Side-chain changes in a nanobody directed at an SH3b domain

The target is an SH3b domain-containing protein from Desulfovibrionaceae.

Target sequence: MKRQYKWIVGMVLGIAASGMFSAASAAPITGTVLAGFTGLPLRNCQGTYCGELAKLPFRQPLNILVNDREGWAYVDVAGTGQRGWVCLDNTTQ

Starting nanobody, numbered sequentially along the chain: QLQLVESGGGLVQAGGSMRLSCAASRNIRFLLMGWHRQAPGKQRELVAKIVLEFTKYADSVKGRFTISRDNTKNTVYLQMNSLKVEDTAVYYCAAGYGDDDDYYWGQGTQVTVSS

Structure prediction before any mutation:
């Protein structure tokens, strides 16, 4: 059954061959960042508490598909076909 | 250009329900979509947002409002239940691209909750 990931955020700020398989809808790539350290977690949701899908090598290129505007981006891991959430504070140019 | 068109607003009695729709001119699958509202004399505030399958709500609407999307129709919805006079505002649909800090905005739709 589908898994719904919700994040509950308080009002703190208000004061996360190979590759694209769908021929009908290519994901837009709107920016690129690099993994900021060896072992950067690729996660299944937007939080440090979320499960890890992979550990990324230093400077792994990451193509941003969507930014949650809360410090996390859903990325396509360049050259691998993997997707997941990364903490943008742990990325670099 | 991405265009967003809201519909479904109007006058409703307190305790009632209303559903807003936001039709987008492009595919919305990988967009941050949201609803914001602005009451007279107040700043625009986030009501709800959705990115992929993940949702977030303002505390004032949790349990009463539900954001959802239908990617086949490029449409985002806001189901508003148990409406209060304090929910009276112009409601705006918003869309954000990946690394862009700006939003695309709809024209807004008035929601008026009468007691």
């Amino acid at each position: 059954m589908k898994r719904q990931y919700k994040w509950i955020v308080g009002m703190v700020l208000g004061i996360a061959a190979s590759g694209m398989f769908s021929a009908a809808s290519a994901a837009p790539i709107t920016g690129t960042v690099l993994a900021g350290f060896t072992g950067l977690p690729l996660r299944n949701c937007q939080g440090t508490y979320c499960g890890e899908l992979a550990k990324l090598p230093f400077r792994q290129p990451l193509n941003i598909l969507v930014n949650d505007r809360e410090g996390w981006a859903y990325v396509d891991v360049a050259g691998t076909g993997q997707r997941g959430w990364v903490c943008l504070d742990n990325t670099t140019q | 250009q991405l265009q967003l068109v809201e519909s479904g607003g109007g006058l409703v009695q307190a305790g009632g329900s209303m559903r807003l729709s936001c039709a987008a001119s492009r595919n919305i699958r990988f967009l941050l979509m949201g609803w914001h509202r602005q009451a007279p004399g107040k700043q625009r505030e986030l009501v709800a947002k959705i990115v992929l399958e993940f949702t977030k709500y303002a505390d004032s609407v949790k349990g009463r409002f539900t954001i959802s999307r239908d990617n086949t129709k490029n449409t985002v919805y806001l189901q508003m239940n148990s409406l209060k006079v304090e929910d009276t505002a112009v409601y705006y649909c918003a869309a954000g691209y990946g690394d862009d800090d700006d939003y695309y905005w709809g024209q807004g739709t008035q929601v008026t909750v009468s007691s």

All structures and outcomes described here are computed predictions, and none has been checked by experiment.

The first variant combines F30M in CDR1 with D99S in CDR3. Binder F30 rests against target A27, P28, L65 and Y74, while the D99 backbone hydrogen-bonds to target T30. The pair is predicted to be deleterious. No reliable pose emerges, and neither change can be singled out.

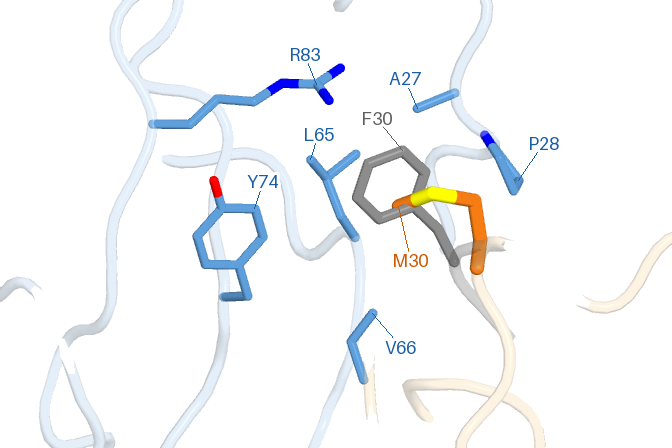
F30M near target A27, P28, L65 and Y74, with the old side chain gray, the new one orange and target residues blue. Dashes in these pictures mark polar contacts in a single prediction; the description keeps to bonds found in a majority of the models.

G98N alters a CDR3 glycine that shares a main-chain hydrogen bond with target N67. This variant is expected to be a weaker binder than the start. Its placement is uncertain, leaving the cause open.

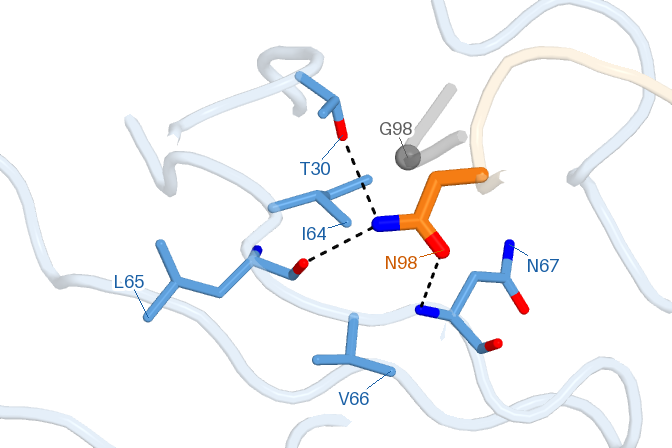
G98N beside target T30, V66 and N67.

F54L and Y97D replace a CDR2 ring lying against target C45, Q46 and W85, and a CDR3 tyrosine whose backbone bonds to target R69. The result is a predicted loss. Without a dependable pose, the missing rings and the added charge are both possible causes.

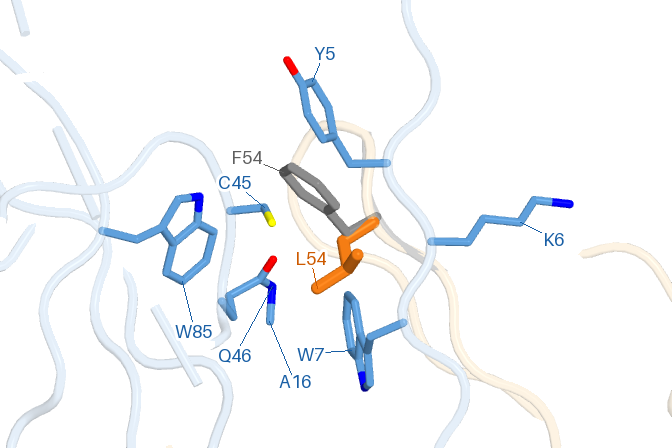
F54L, laid onto the earlier pose, near target C45, Q46 and W85.

D99N exchanges an acid for an amide where the binder backbone meets target T30. It is computed to be favorable, and this variant becomes the current lead. N99 hydrogen-bonds to target N67, plausibly because an amide can donate a hydrogen bond where a carboxylate cannot.

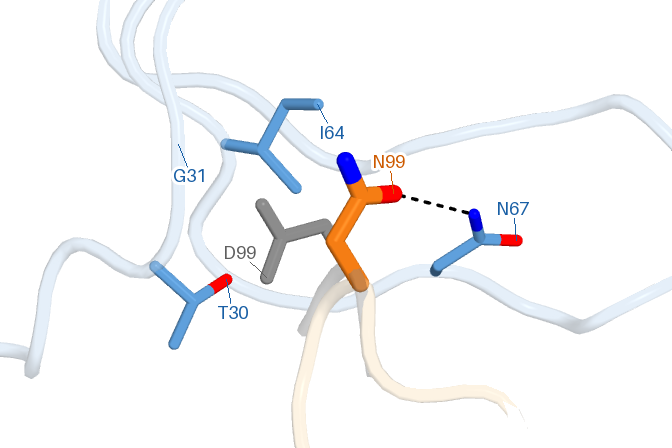
D99N beside target T30 and N67.

F30L, F54W and G96A together alter both phenylalanine contacts and a CDR3 glycine that grazes target R69. A weaker binder than the current lead is expected. In a shifted pose, W54 keeps the old ring's partners and hydrogen-bonds to target Q46, but L30 packs only against target V66. Reduced packing there may contribute.

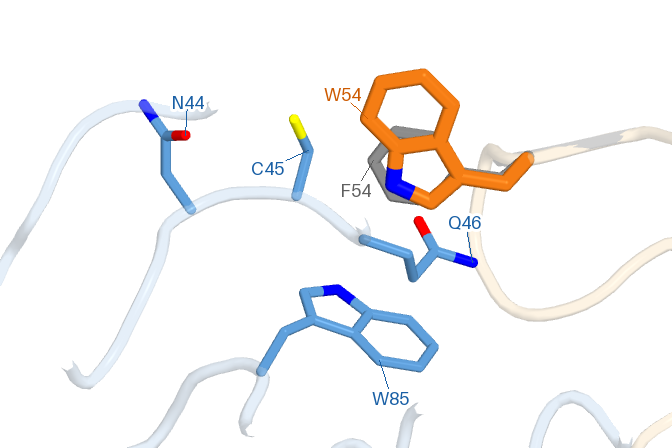
F54W near target C45, Q46 and W85, with the old binder laid onto the new pose.

G96A alone adds a methyl group at the edge of target R69. The change is computed to be unfavorable. A96 still only grazes R69, but the binder moves: F30 and L52 reach target V66, and the G98 backbone bonds to target N67 in place of N99. Losing the N99 bond may outweigh these additions.

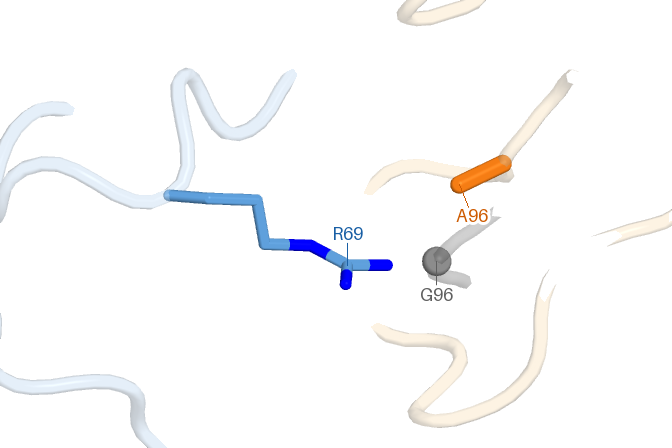
G96A beside target R69.

G98N is next paired with D100S. In the current lead, G98 lightly brushes target T30, V66, N67 and R69, and the D100 backbone bonds to R69. The combination is predicted to be deleterious, with no trustworthy pose to explain why.

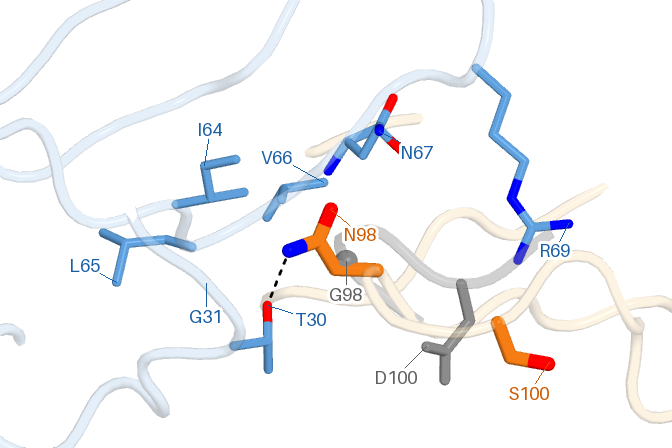
G98N and D100S near target T30, N67 and R69.

F54I puts a branched aliphatic side chain where the ring meets target C45, Q46 and W85. The predicted loss is large. The binder cannot be placed reliably, suggesting that isoleucine is a poor substitute for a flat aromatic face against W85.

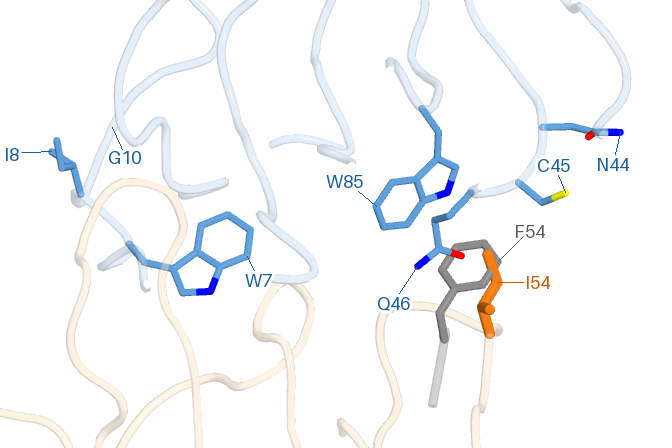
F54I near target C45, Q46 and W85.

F54Y adds a hydroxyl to that ring, while the accompanying K49D replaces a CDR2 lysine that forms a salt bridge with target E70 and bonds to the target D68 backbone. This variant is expected to be a much weaker binder. Its pose is unresolved; repulsion between D49 and E70 is plausible, though the hydroxyl may also matter.

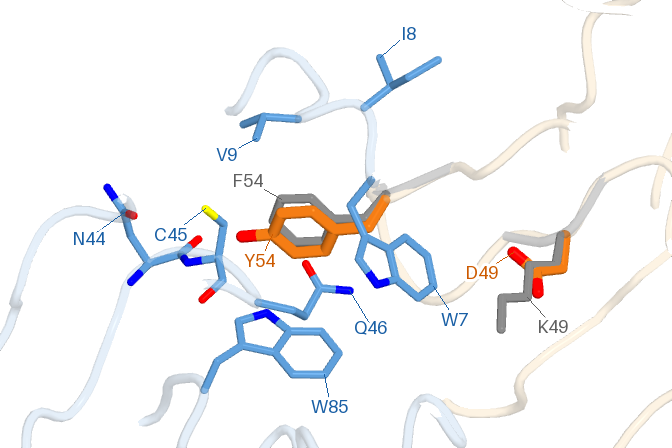
The F54Y and K49D variant, laid onto the earlier pose, with target C45, Q46 and W85.

L52V shortens a CDR2 leucine nestled against target Y74 and W85. The change is computed to be unfavorable. No convincing pose results, perhaps because valine cannot reach both rings.

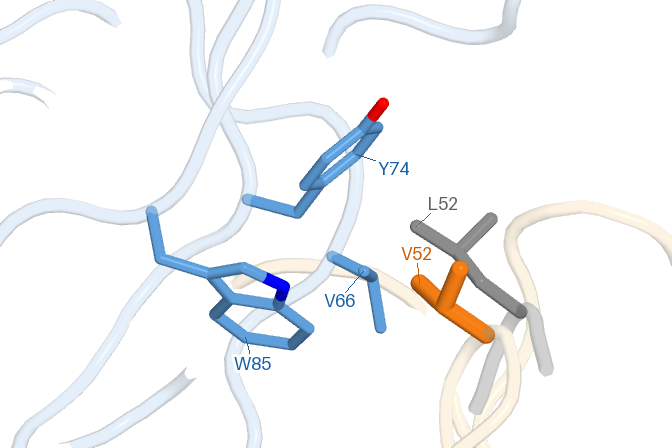
L52V near target V66, Y74 and W85.

G96A, Y97R and N99F alter CDR3 where G96 skirts target R69, the Y97 backbone bonds to it, and N99 bonds to target N67. The set is predicted to be neutral and is not carried forward. R97 now lies against target T30, and F99 against target W7, V33, I64, N67 and L88. New packing may roughly offset the lost hydrogen bonds.

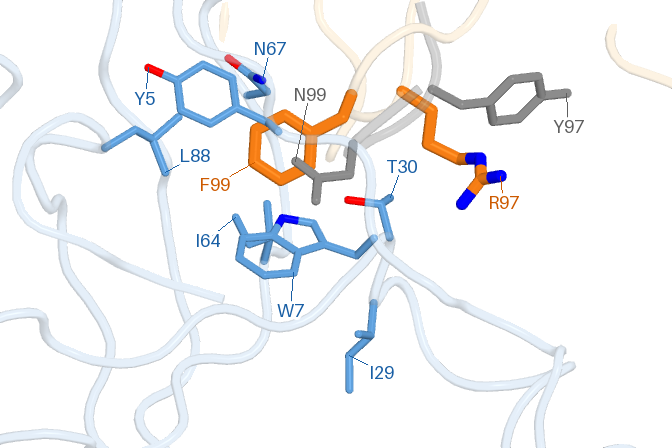
N99F and Y97R near target W7, T30, I64, N67 and L88.

F54W with Y97R enlarges the ring beside target W85 and puts a positive residue where the backbone meets target R69. Together they are predicted to be strongly deleterious. No pose is secure, and since each change appears in an earlier variant with defined contacts, the cause is unclear.

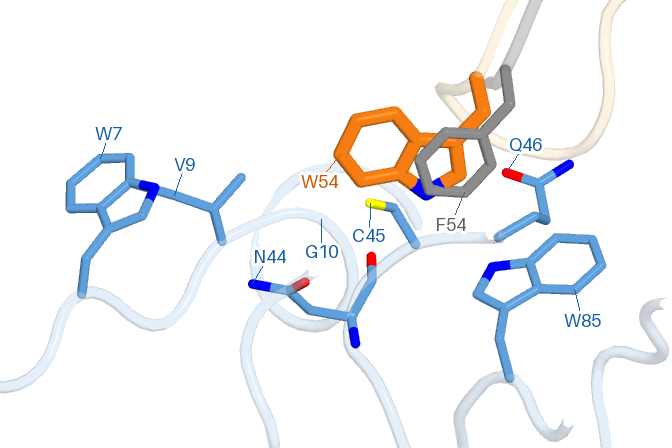
F54W near target W7, Q46 and W85.

V51M, K56F and D100Q arrive together. In CDR2, V51 contacts target V66 and W85, and K56 forms a salt bridge with target E70; the D100 backbone bonds to target R69. A much weaker binder is expected. The complex is poorly defined, and both crowding at 51 and removal of the lysine charge could contribute.

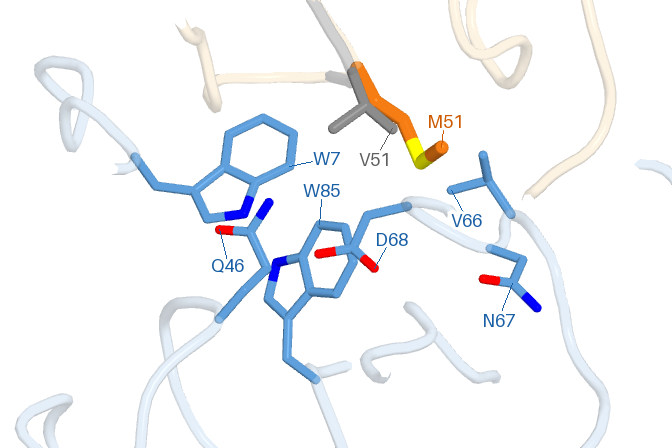
V51M, laid onto the earlier pose, near target V66 and W85.

F30I replaces the ring that spans target A27, P28, L65 and Y74. It is computed to be highly unfavorable. No clear pose remains, but the result suggests that this patch prefers an aromatic ring, consistent with the methionine and leucine variants.

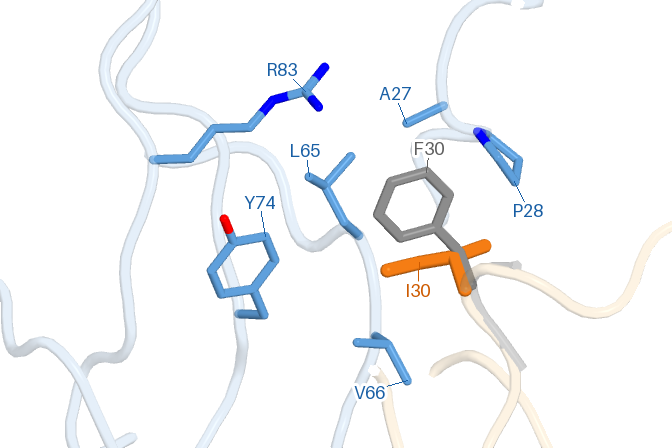
F30I, laid onto the earlier pose, near target A27, P28, L65 and Y74.

V51M by itself lengthens the side chain touching target V66 and W85. This suffices for a large predicted loss. The binder has no settled position, possibly because methionine overfills a space suited to valine.

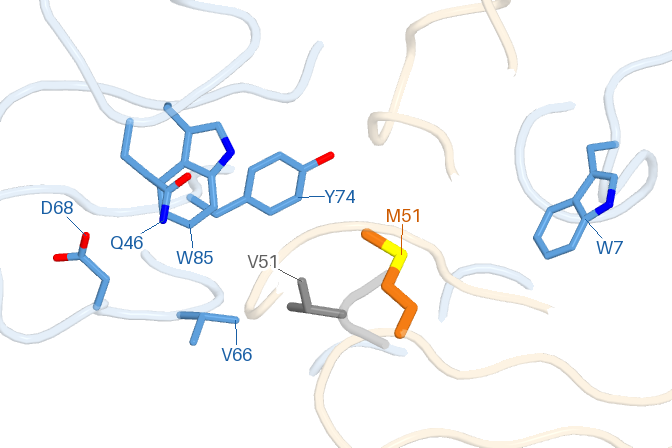
V51M near target V66, Y74 and W85.

G96A, Y97N and G98N rewrite a stretch in which the Y97 backbone bonds to target R69 and both glycines make only glancing contact. The combination is predicted to be beneficial and becomes the current lead, retaining N99. The binder shifts, with N97 keeping the R69 bond and N98 settling against target T30, while F30 leaves target A27 and P28 and N99 loses its bond to target N67. Since G96A and G98N each give a predicted loss alone, their effects probably depend on neighbouring residues.

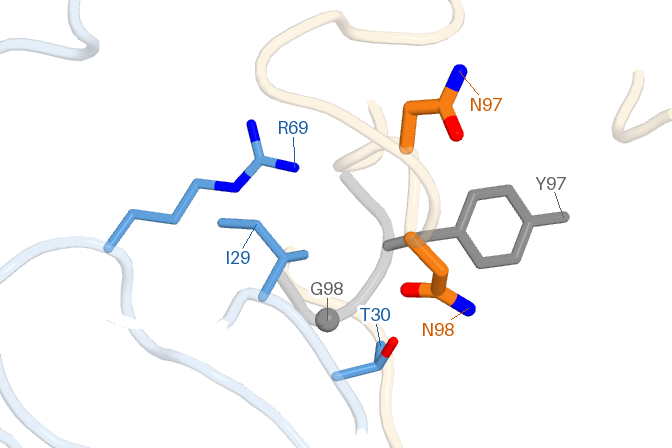
G98N and Y97N near target I29, T30 and R69, with the old binder laid onto the new pose.

L31W, M33S and G34F alter CDR1, where L31 just reaches target V66 and the other two have no lasting target contact. The variant is expected to be a far weaker binder than the current lead. It has no reliable pose; such large differences in size may disturb the nanobody's own fold.

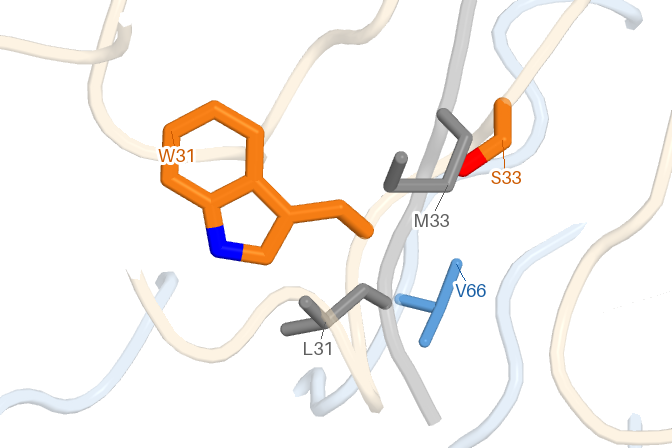
L31W and M33S with target V66.

N97D introduces a charge at a residue whose backbone bonds to target R69. The change is computed to be strongly unfavorable. That bond survives a shift in pose, and N98 gains one to the target L65 backbone, so the contacts do not explain the result. Extra negative charge in an already acidic loop may be responsible.

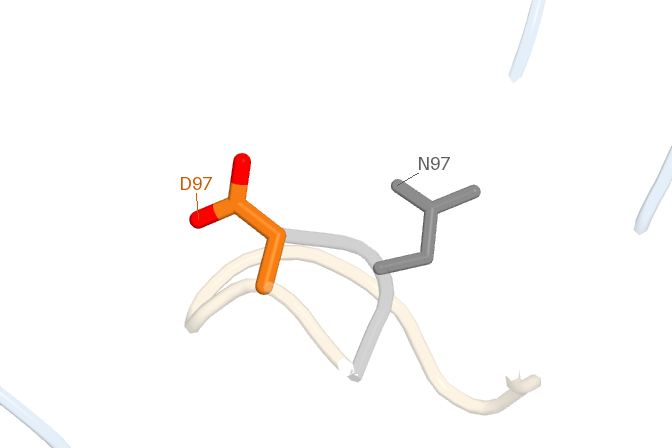
N97D, with the old binder laid onto the new pose.

D100S and D102G remove two CDR3 acids, both bonded through their backbones to target R69. The outcome is a predicted gain, and both changes are kept. The backbone bonds persist as the pose shifts, bringing V51 against target W7 and F54 against target W7 and V9. Lower charge or greater flexibility may permit this, though neither change is isolated.

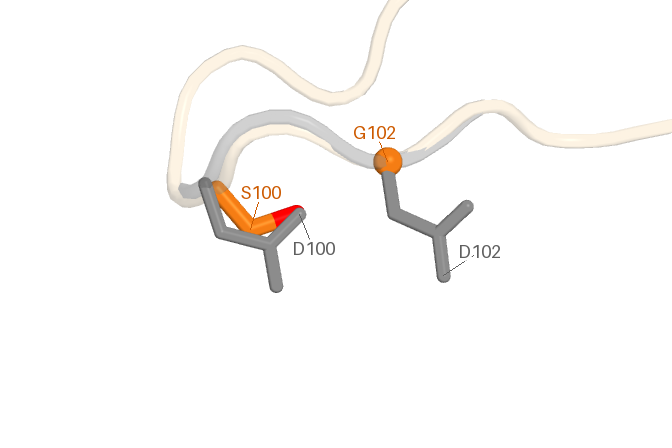
D100S and D102G, with the old binder laid onto the new pose.

This variant is the best overall, carrying G96A, Y97N, G98N, D99N, D100S and D102G. It is expected to be a much stronger binder than the start, although its modelled interface is only moderately confident.

Final sequence: QLQLVESGGGLVQAGGSMRLSCAASRNIRFLLMGWHRQAPGKQRELVAKIVLEFTKYADSVKGRFTISRDNTKNTVYLQMNSLKVEDTAVYYCAAANNNSDGYYWGQGTQVTVSS

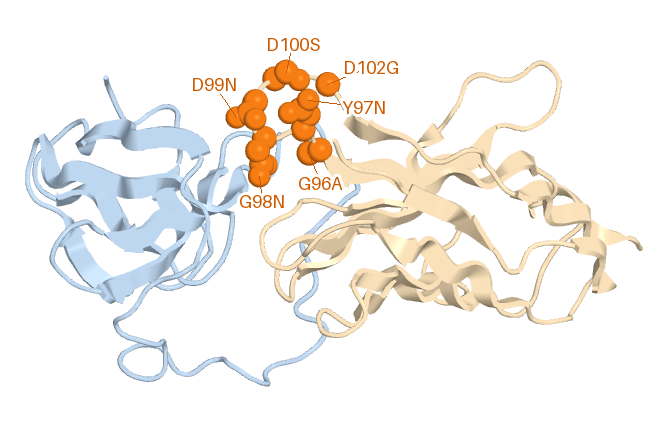
The final complex, with the target pale blue, the binder pale orange and side chains that differ from the start as orange spheres.

Against this target, the predictions favor preserving the binder's hydrophobic contacts: phenylalanine at 30 for target A27, L65 and Y74, compact valine at 51 for W7, V66 and W85, leucine at 52 for Y74 and W85, and phenylalanine at 54 for W7, V9, C45, Q46 and W85. Binder lysines 49 and 56 complement target E70, though neither is varied alone. The backbones of binder E53 and T55 also pair with target G10 and I8.

In CDR3, the predictions favor small or neutral polar residues, with N98 against target T30 and backbone bonds from 97 and 100 to 102 holding target R69. That arginine is met by main chain, so its charge is no reason to add acids. The predictions argue against aspartate at 97, aliphatic replacements for either phenylalanine, a longer residue at 51 or a shorter one at 52 and, less directly, against removing the lysines or rebuilding positions 31, 33 and 34.